# Designing a minibinder for transposase InsN

The target is transposase InsN from Gammaproteobacteria.

Target sequence: MKKRNFSAEFKRESAQLVVDQNYTVADAAKAMDAGLSTMTRWVKQLRDARQGKTPKASPMTLEQIEIRELRKKLQRIEIDNEILKNCP

Starting binder: PSPRELAKEGLEAFRRVVNARLPREAFREFLERLLRENDLEGDPEAAEDVLTAIVDELVEHEDEFSEDYEDVLDEIYDVIDEFLRELRRRLQ

Modelled complex:
């Protein structure tokens, strides 16, 4: 994983250039040394948060919840089976 | 096909790459193929329109993914930015 770690504060401050200080997305991206599409996403996230939208909170569908639960059960069964198989 | 139609293909590829945590090169290869198959390699203005439409579509749908995927998402947007920078060089 190639990493540029962006703190939540850095993302917010970067997007504020566009939303609050009338920078273009391109100018803000250059000023903060961020990519153009990356800045576009951060600006959208800030605008959505200010409008009261839930920024990453999509409830899991019933099917997604069931899949997650089945995967947990499968993983537990695999662990239990490995313990029994490898008993010294 | 219109940039909007190609952006929906981009969204589908985005979902596959993120869900499977594929390396960033998988999305790069998709974009290269998309541009080649639609005769956009020689038309940087049209290619930029398509990539911009893809970005617009992705930002509208990335909330499907929890915060655990943030590093994968960062890499995909980095790939798109590499293409946008190259296309802008060719237009300038």

All structures and outcomes are computed rather than measured, with each effect inferred by comparing predicted interfaces.

## The binder's fourth helix

D81Y puts an aromatic ring on helix 4 of the starting binder, which has no reliable docking position and so no known contacts. Is this predicted to be favourable or unfavourable for binding?

Result: Unfavourable. The mutant's placement is also uncertain, so contacts offer no explanation.

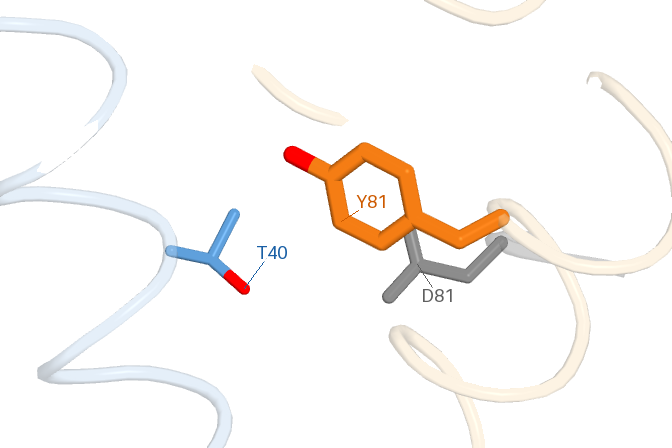
D81Y near target T40, with the old side chain gray, the new one orange and target residues blue. Here and below, any dashes link polar atoms that lie close in one sampled model; only those that persist from model to model count as bonds in the text.

If D71E lengthened an acid on the same helix, would the modelled complex be more or less stable?

Result: About equally stable. Docking stays unresolved, and the starting binder remains the parent.

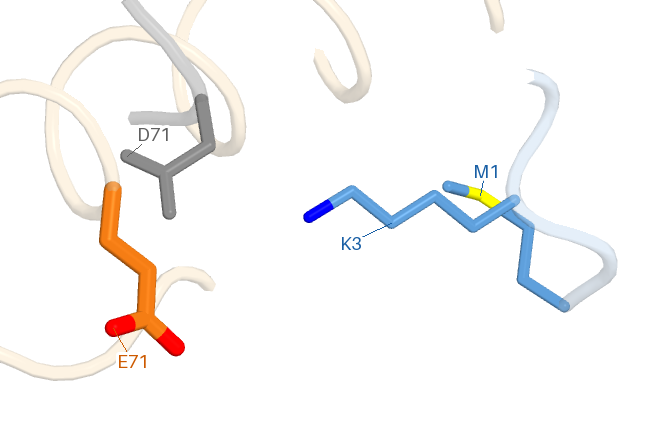
D71E with target M1 and K3.

Could V18L+Y77F, enlarging a helix 1 side chain and removing a helix 4 hydroxyl, tighten the predicted hold?

Result: Yes, and this mutant becomes the parent. A defined complex appears, with F77 lying against target S37, T38 and R41 and making a backbone hydrogen bond to S37. L18 has no lasting target contact, but neither change is tested alone.

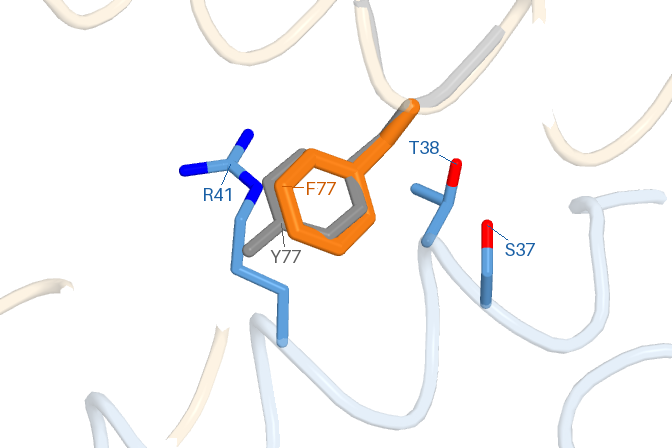
Y77F with target S37, T38 and R41.

## Helix 3, the loop and the contacts along helix 4

The binder's loop residue S66 grazes target K56 and S58. Is S66G expected to favour binding?

Result: No, it is unfavourable, and the docking becomes uncertain. Glycine may make the loop too flexible.

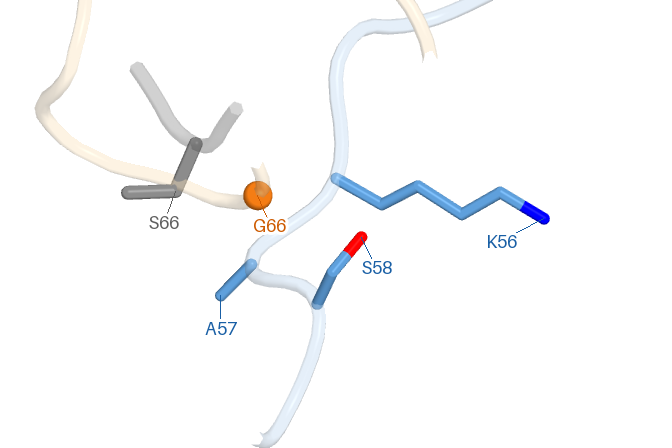
S66G with target K56, A57 and S58.

E60, on helix 3, lightly touches target K44. With E60P, would the predicted complex be more or less stable?

Result: Less stable, with no dependable placement. Proline removes a charge near the lysine and probably disturbs the helix.

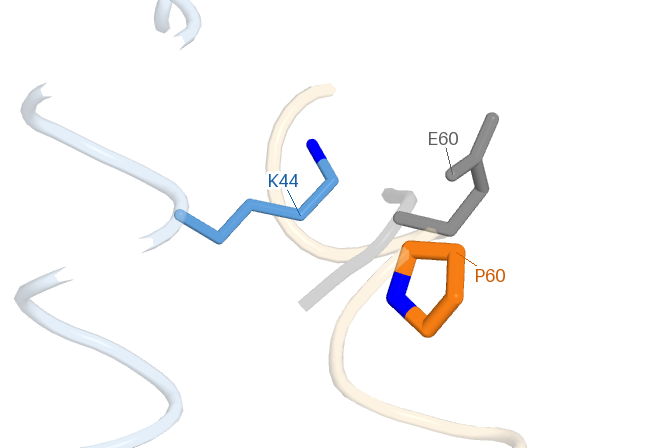
E60P with target K44.

R16 on helix 1 has no regular target contact, while F77 covers target S37, T38 and R41. Could R16Q+F77D tighten the modelled hold?

Result: No, it loosens, and the binder no longer settles in one position. Losing the ring's packing is a plausible cause, though R16Q may contribute.

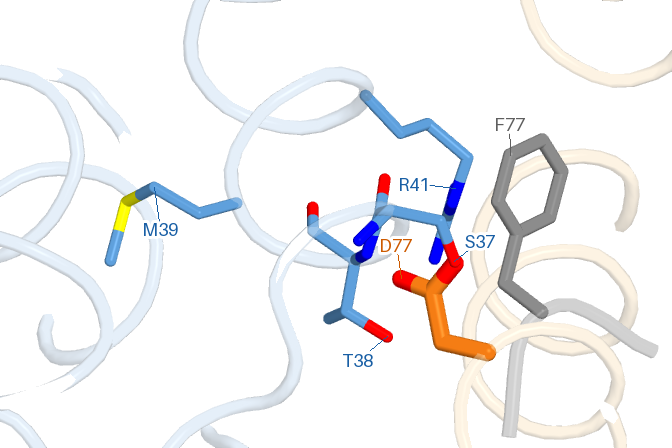
F77D with target S37, T38, M39 and R41.

A26 on helix 2 makes no persistent contact, E75 forms a salt bridge with target K3, and D78 brushes target T38. Is A26D+E75D+D78Q predicted to be favourable or unfavourable?

Result: Favourable, giving a new parent. The binder shifts, and F77 loses its packing on T38. D26 stays uninvolved, D75 keeps the bridge and rests against K3, and Q78 hydrogen-bonds to the backbone of target R4 while packing against R4 and F6. Together the changes may secure the target's N-terminal segment.

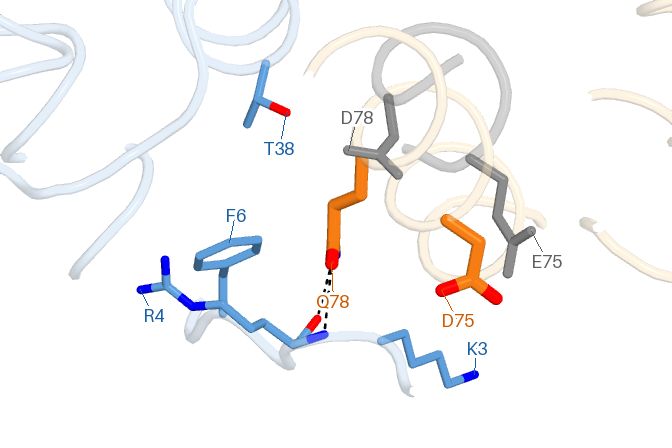
D78Q and E75D with target K3, R4, F6 and T38.

On helix 3, E62 pairs with target R41 and hydrogen-bonds to Q45, while D63 has no stable partner. Would E62Q+D63N make the computed complex more or less stable?

Result: More stable, and both changes are kept. The binder moves again, returning F77 to T38. Q62 hydrogen-bonds to R41, including its backbone. N63 bonds to target D48 and the K53 backbone and lies against T54 and P55. An amide can donate a hydrogen bond to D48, which would repel an aspartate, so this may be part of the gain.

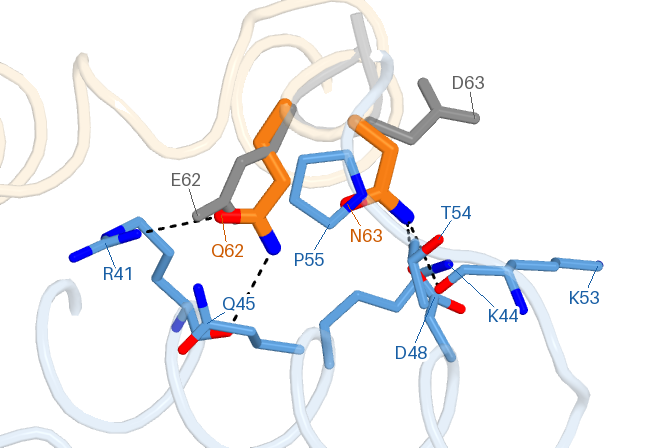
E62Q and D63N with target R41, K44, Q45, D48, K53, T54 and P55.

Q62, L73 and F77 all rest against target R41. Could Q62D+L73Q+F77Y give a tighter predicted hold?

Result: No, the hold stays similar and the parent stands. D62 forms a salt bridge with R41, Q73 only skims it, and Y77 matches the phenylalanine's contacts. The binder shifts and picks up contacts elsewhere, including target K3 and T40, so gains and losses may cancel.

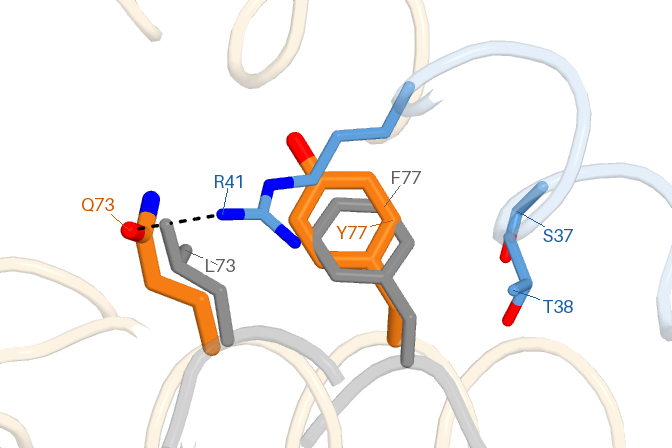
F77Y and L73Q with target S37, T38 and R41.

## Around target G35 to T38

V55 touches target S37, and N63 bonds to D48 and K53. D81 hydrogen-bonds to the backbone of target L36, S37 and T38 and to both hydroxyls there. Is V55T+N63W+D81H expected to help or hurt binding?

Result: It is strongly unfavourable, leaving no trustworthy docking. Bulky rings replace two small hydrogen-bonding groups, but the three changes cannot be separated.

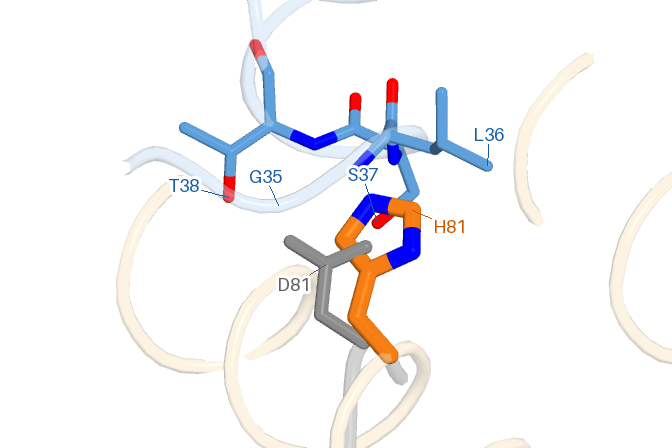
D81H with target G35, L36, S37 and T38.

If D81L alone replaced that hydrogen-bonding acid with a hydrophobic side chain, would the modelled complex be more or less stable?

Result: Much less stable, and its arrangement becomes uncertain. Aspartate appears to cap the start of a target helix, where exposed backbone NH groups favour a negative acceptor. Leucine cannot do this.

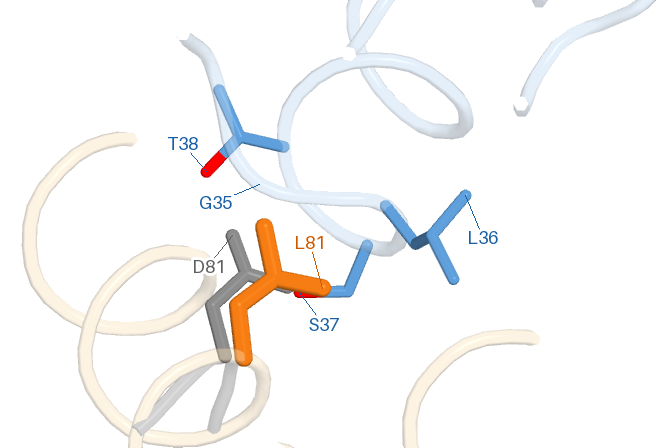
D81L with target G35, L36, S37 and T38.

S66 brushes target P55, K56 and S58, D68 has no consistent contact, and F77 covers S37, T38 and R41. Could S66I+D68E+F77Y tighten the predicted hold?

Result: No, it loosens. I66 packs against target S58 and P59, E68 finds no partner, and Y77 preserves the ring's contacts. Although binder E82 reaches target M1, V59's packing and Q62's hydrogen bond with R41 are lost, which may explain the decline.

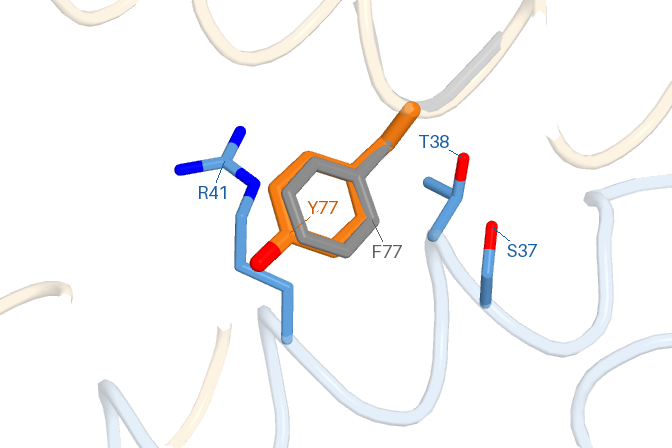
F77Y with target S37, T38 and R41.

Y69 on helix 4 makes no lasting target contact, unlike F77 with S37, T38 and R41. Is Y69F+F77Q predicted to be favourable or unfavourable?

Result: Very unfavourable, with no reliable docking. As with F77D, losing the ring is the likely problem, though a second change is again present.

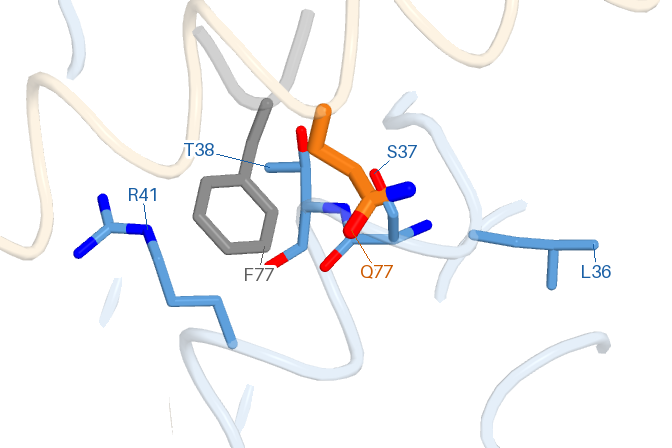
F77Q with target L36, S37, T38 and R41.

D81 bonds to target L36, S37 and T38, and nearby R88 grazes L36. Would D81N+R88Q leave the computed complex more or less stable?

Result: Far less stable, and the binder's position is unresolved. Asparagine retains the shape but loses the charge and one acceptor oxygen, suggesting that the carboxylate matters. R88Q could also play a part.

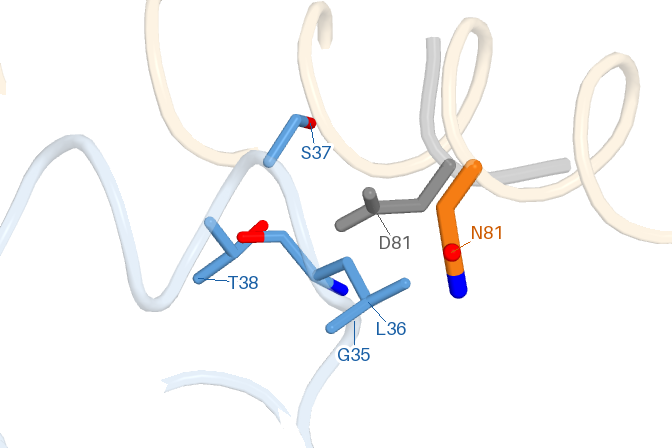
D81N with target G35, L36, S37 and T38.

N19 on helix 1 brushes target E69, D74 forms salt bridges with target K11 and R41, and D81 bonds to L36 through T38. Could N19L+D74I+D81Y tighten the modelled hold?

Result: No, it is much looser, with no settled placement. Two well-paired acids disappear at once, so the cost of losing D74 alone is unknown.

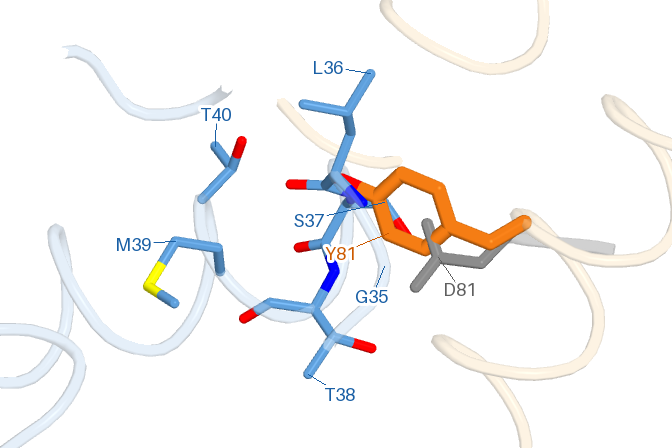
D81Y with target G35 through T40.

## Target R41 and the interface edges

L73, on helix 4, lies against target R41. Is L73M expected to be favourable or unfavourable?

Result: Favourable, and it is carried forward. M73 still packs against R41, while binder V55 and V59 gain contact with target T40, and R24 with target K3. Flexible, unbranched methionine may let the surfaces fit more closely.

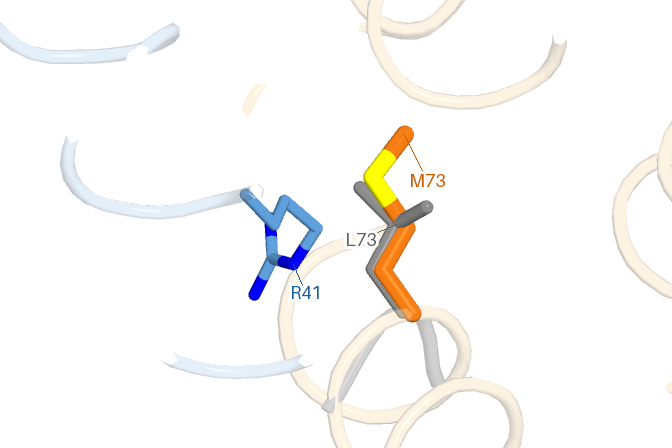
L73M with target R41.

R24 on helix 2 now touches target K3, and Q62 hydrogen-bonds to R41. With R24E+Q62E, would the predicted complex be more or less stable?

Result: Much less stable. E24 loses K3, while E62 gains salt bridges with target R41 and K56 and a hydrogen bond to Q45. Other contacts form at target M60, but N63 loses D48 and T54, and V59 loses T40. The added charge pairs apparently do not compensate.

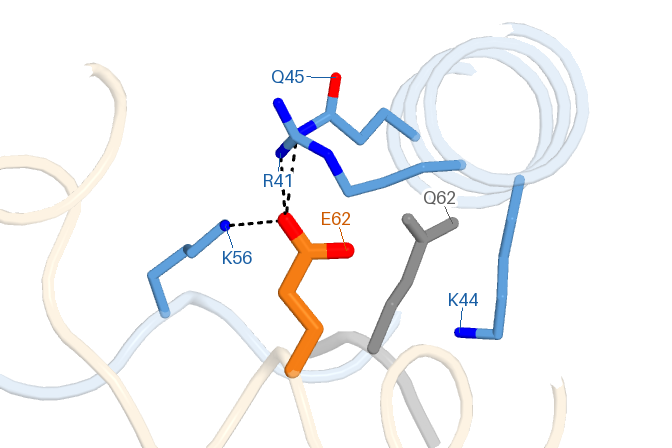
Q62E with target R41, K44, Q45 and K56.

N63 bonds to target D48 and K56 and rests on T54 and P55, D68 now bonds to target S58, and D75 pairs with K3. Could N63H+D68E+D75V tighten the predicted hold?

Result: No, it is far looser. H63 only grazes T54 and P55, and neither E68 nor V75 keeps a steady contact. Losing polar links at both edges probably explains the drop.

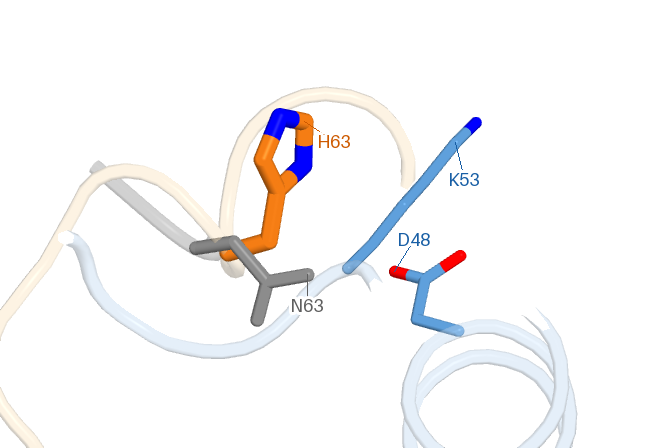
N63H with target D48 and K53.

## What this target wants

The best design carries V18L+A26D+E62Q+D63N+L73M+E75D+Y77F+D78Q. It has a confidently modelled interface and is predicted to bind far better than the start.

Final binder: PSPRELAKEGLEAFRRVLNARLPREDFREFLERLLRENDLEGDPEAAEDVLTAIVDELVEHQNEFSEDYEDVMDDIFQVIDEFLRELRRRLQ

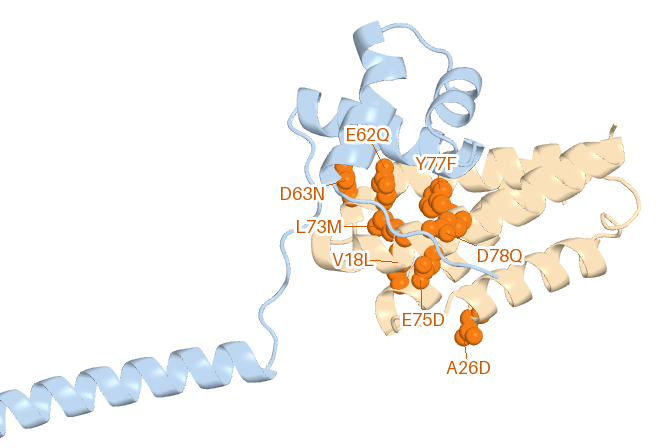
The final complex, with the target pale blue, the binder pale orange and changed side chains as orange spheres.

The predictions favour a binder that meets this target with helices 3 and 4. The clearest requirement is aspartate at binder position 81, facing the backbone and hydroxyls of target L36 to T38. Position 77 suits an aromatic ring, and methionine at 73 improves on leucine against target R41. V55 and V59 add compact hydrophobic packing around target T40.

Around this core, the best model pairs binder E70 and D74 with target K11 and R41, D75 with K3, and E60 with K44. Neutral amides are favoured at binder positions 62, 63 and 78, where they reach the target's backbone, although this evidence comes from combined changes.

The predictions argue against replacing D81, putting aspartate or glutamine at 77, a ring at 63, proline at 60 or glycine at 66. They also caution against adding salt bridges at the expense of existing hydrogen bonds and packing.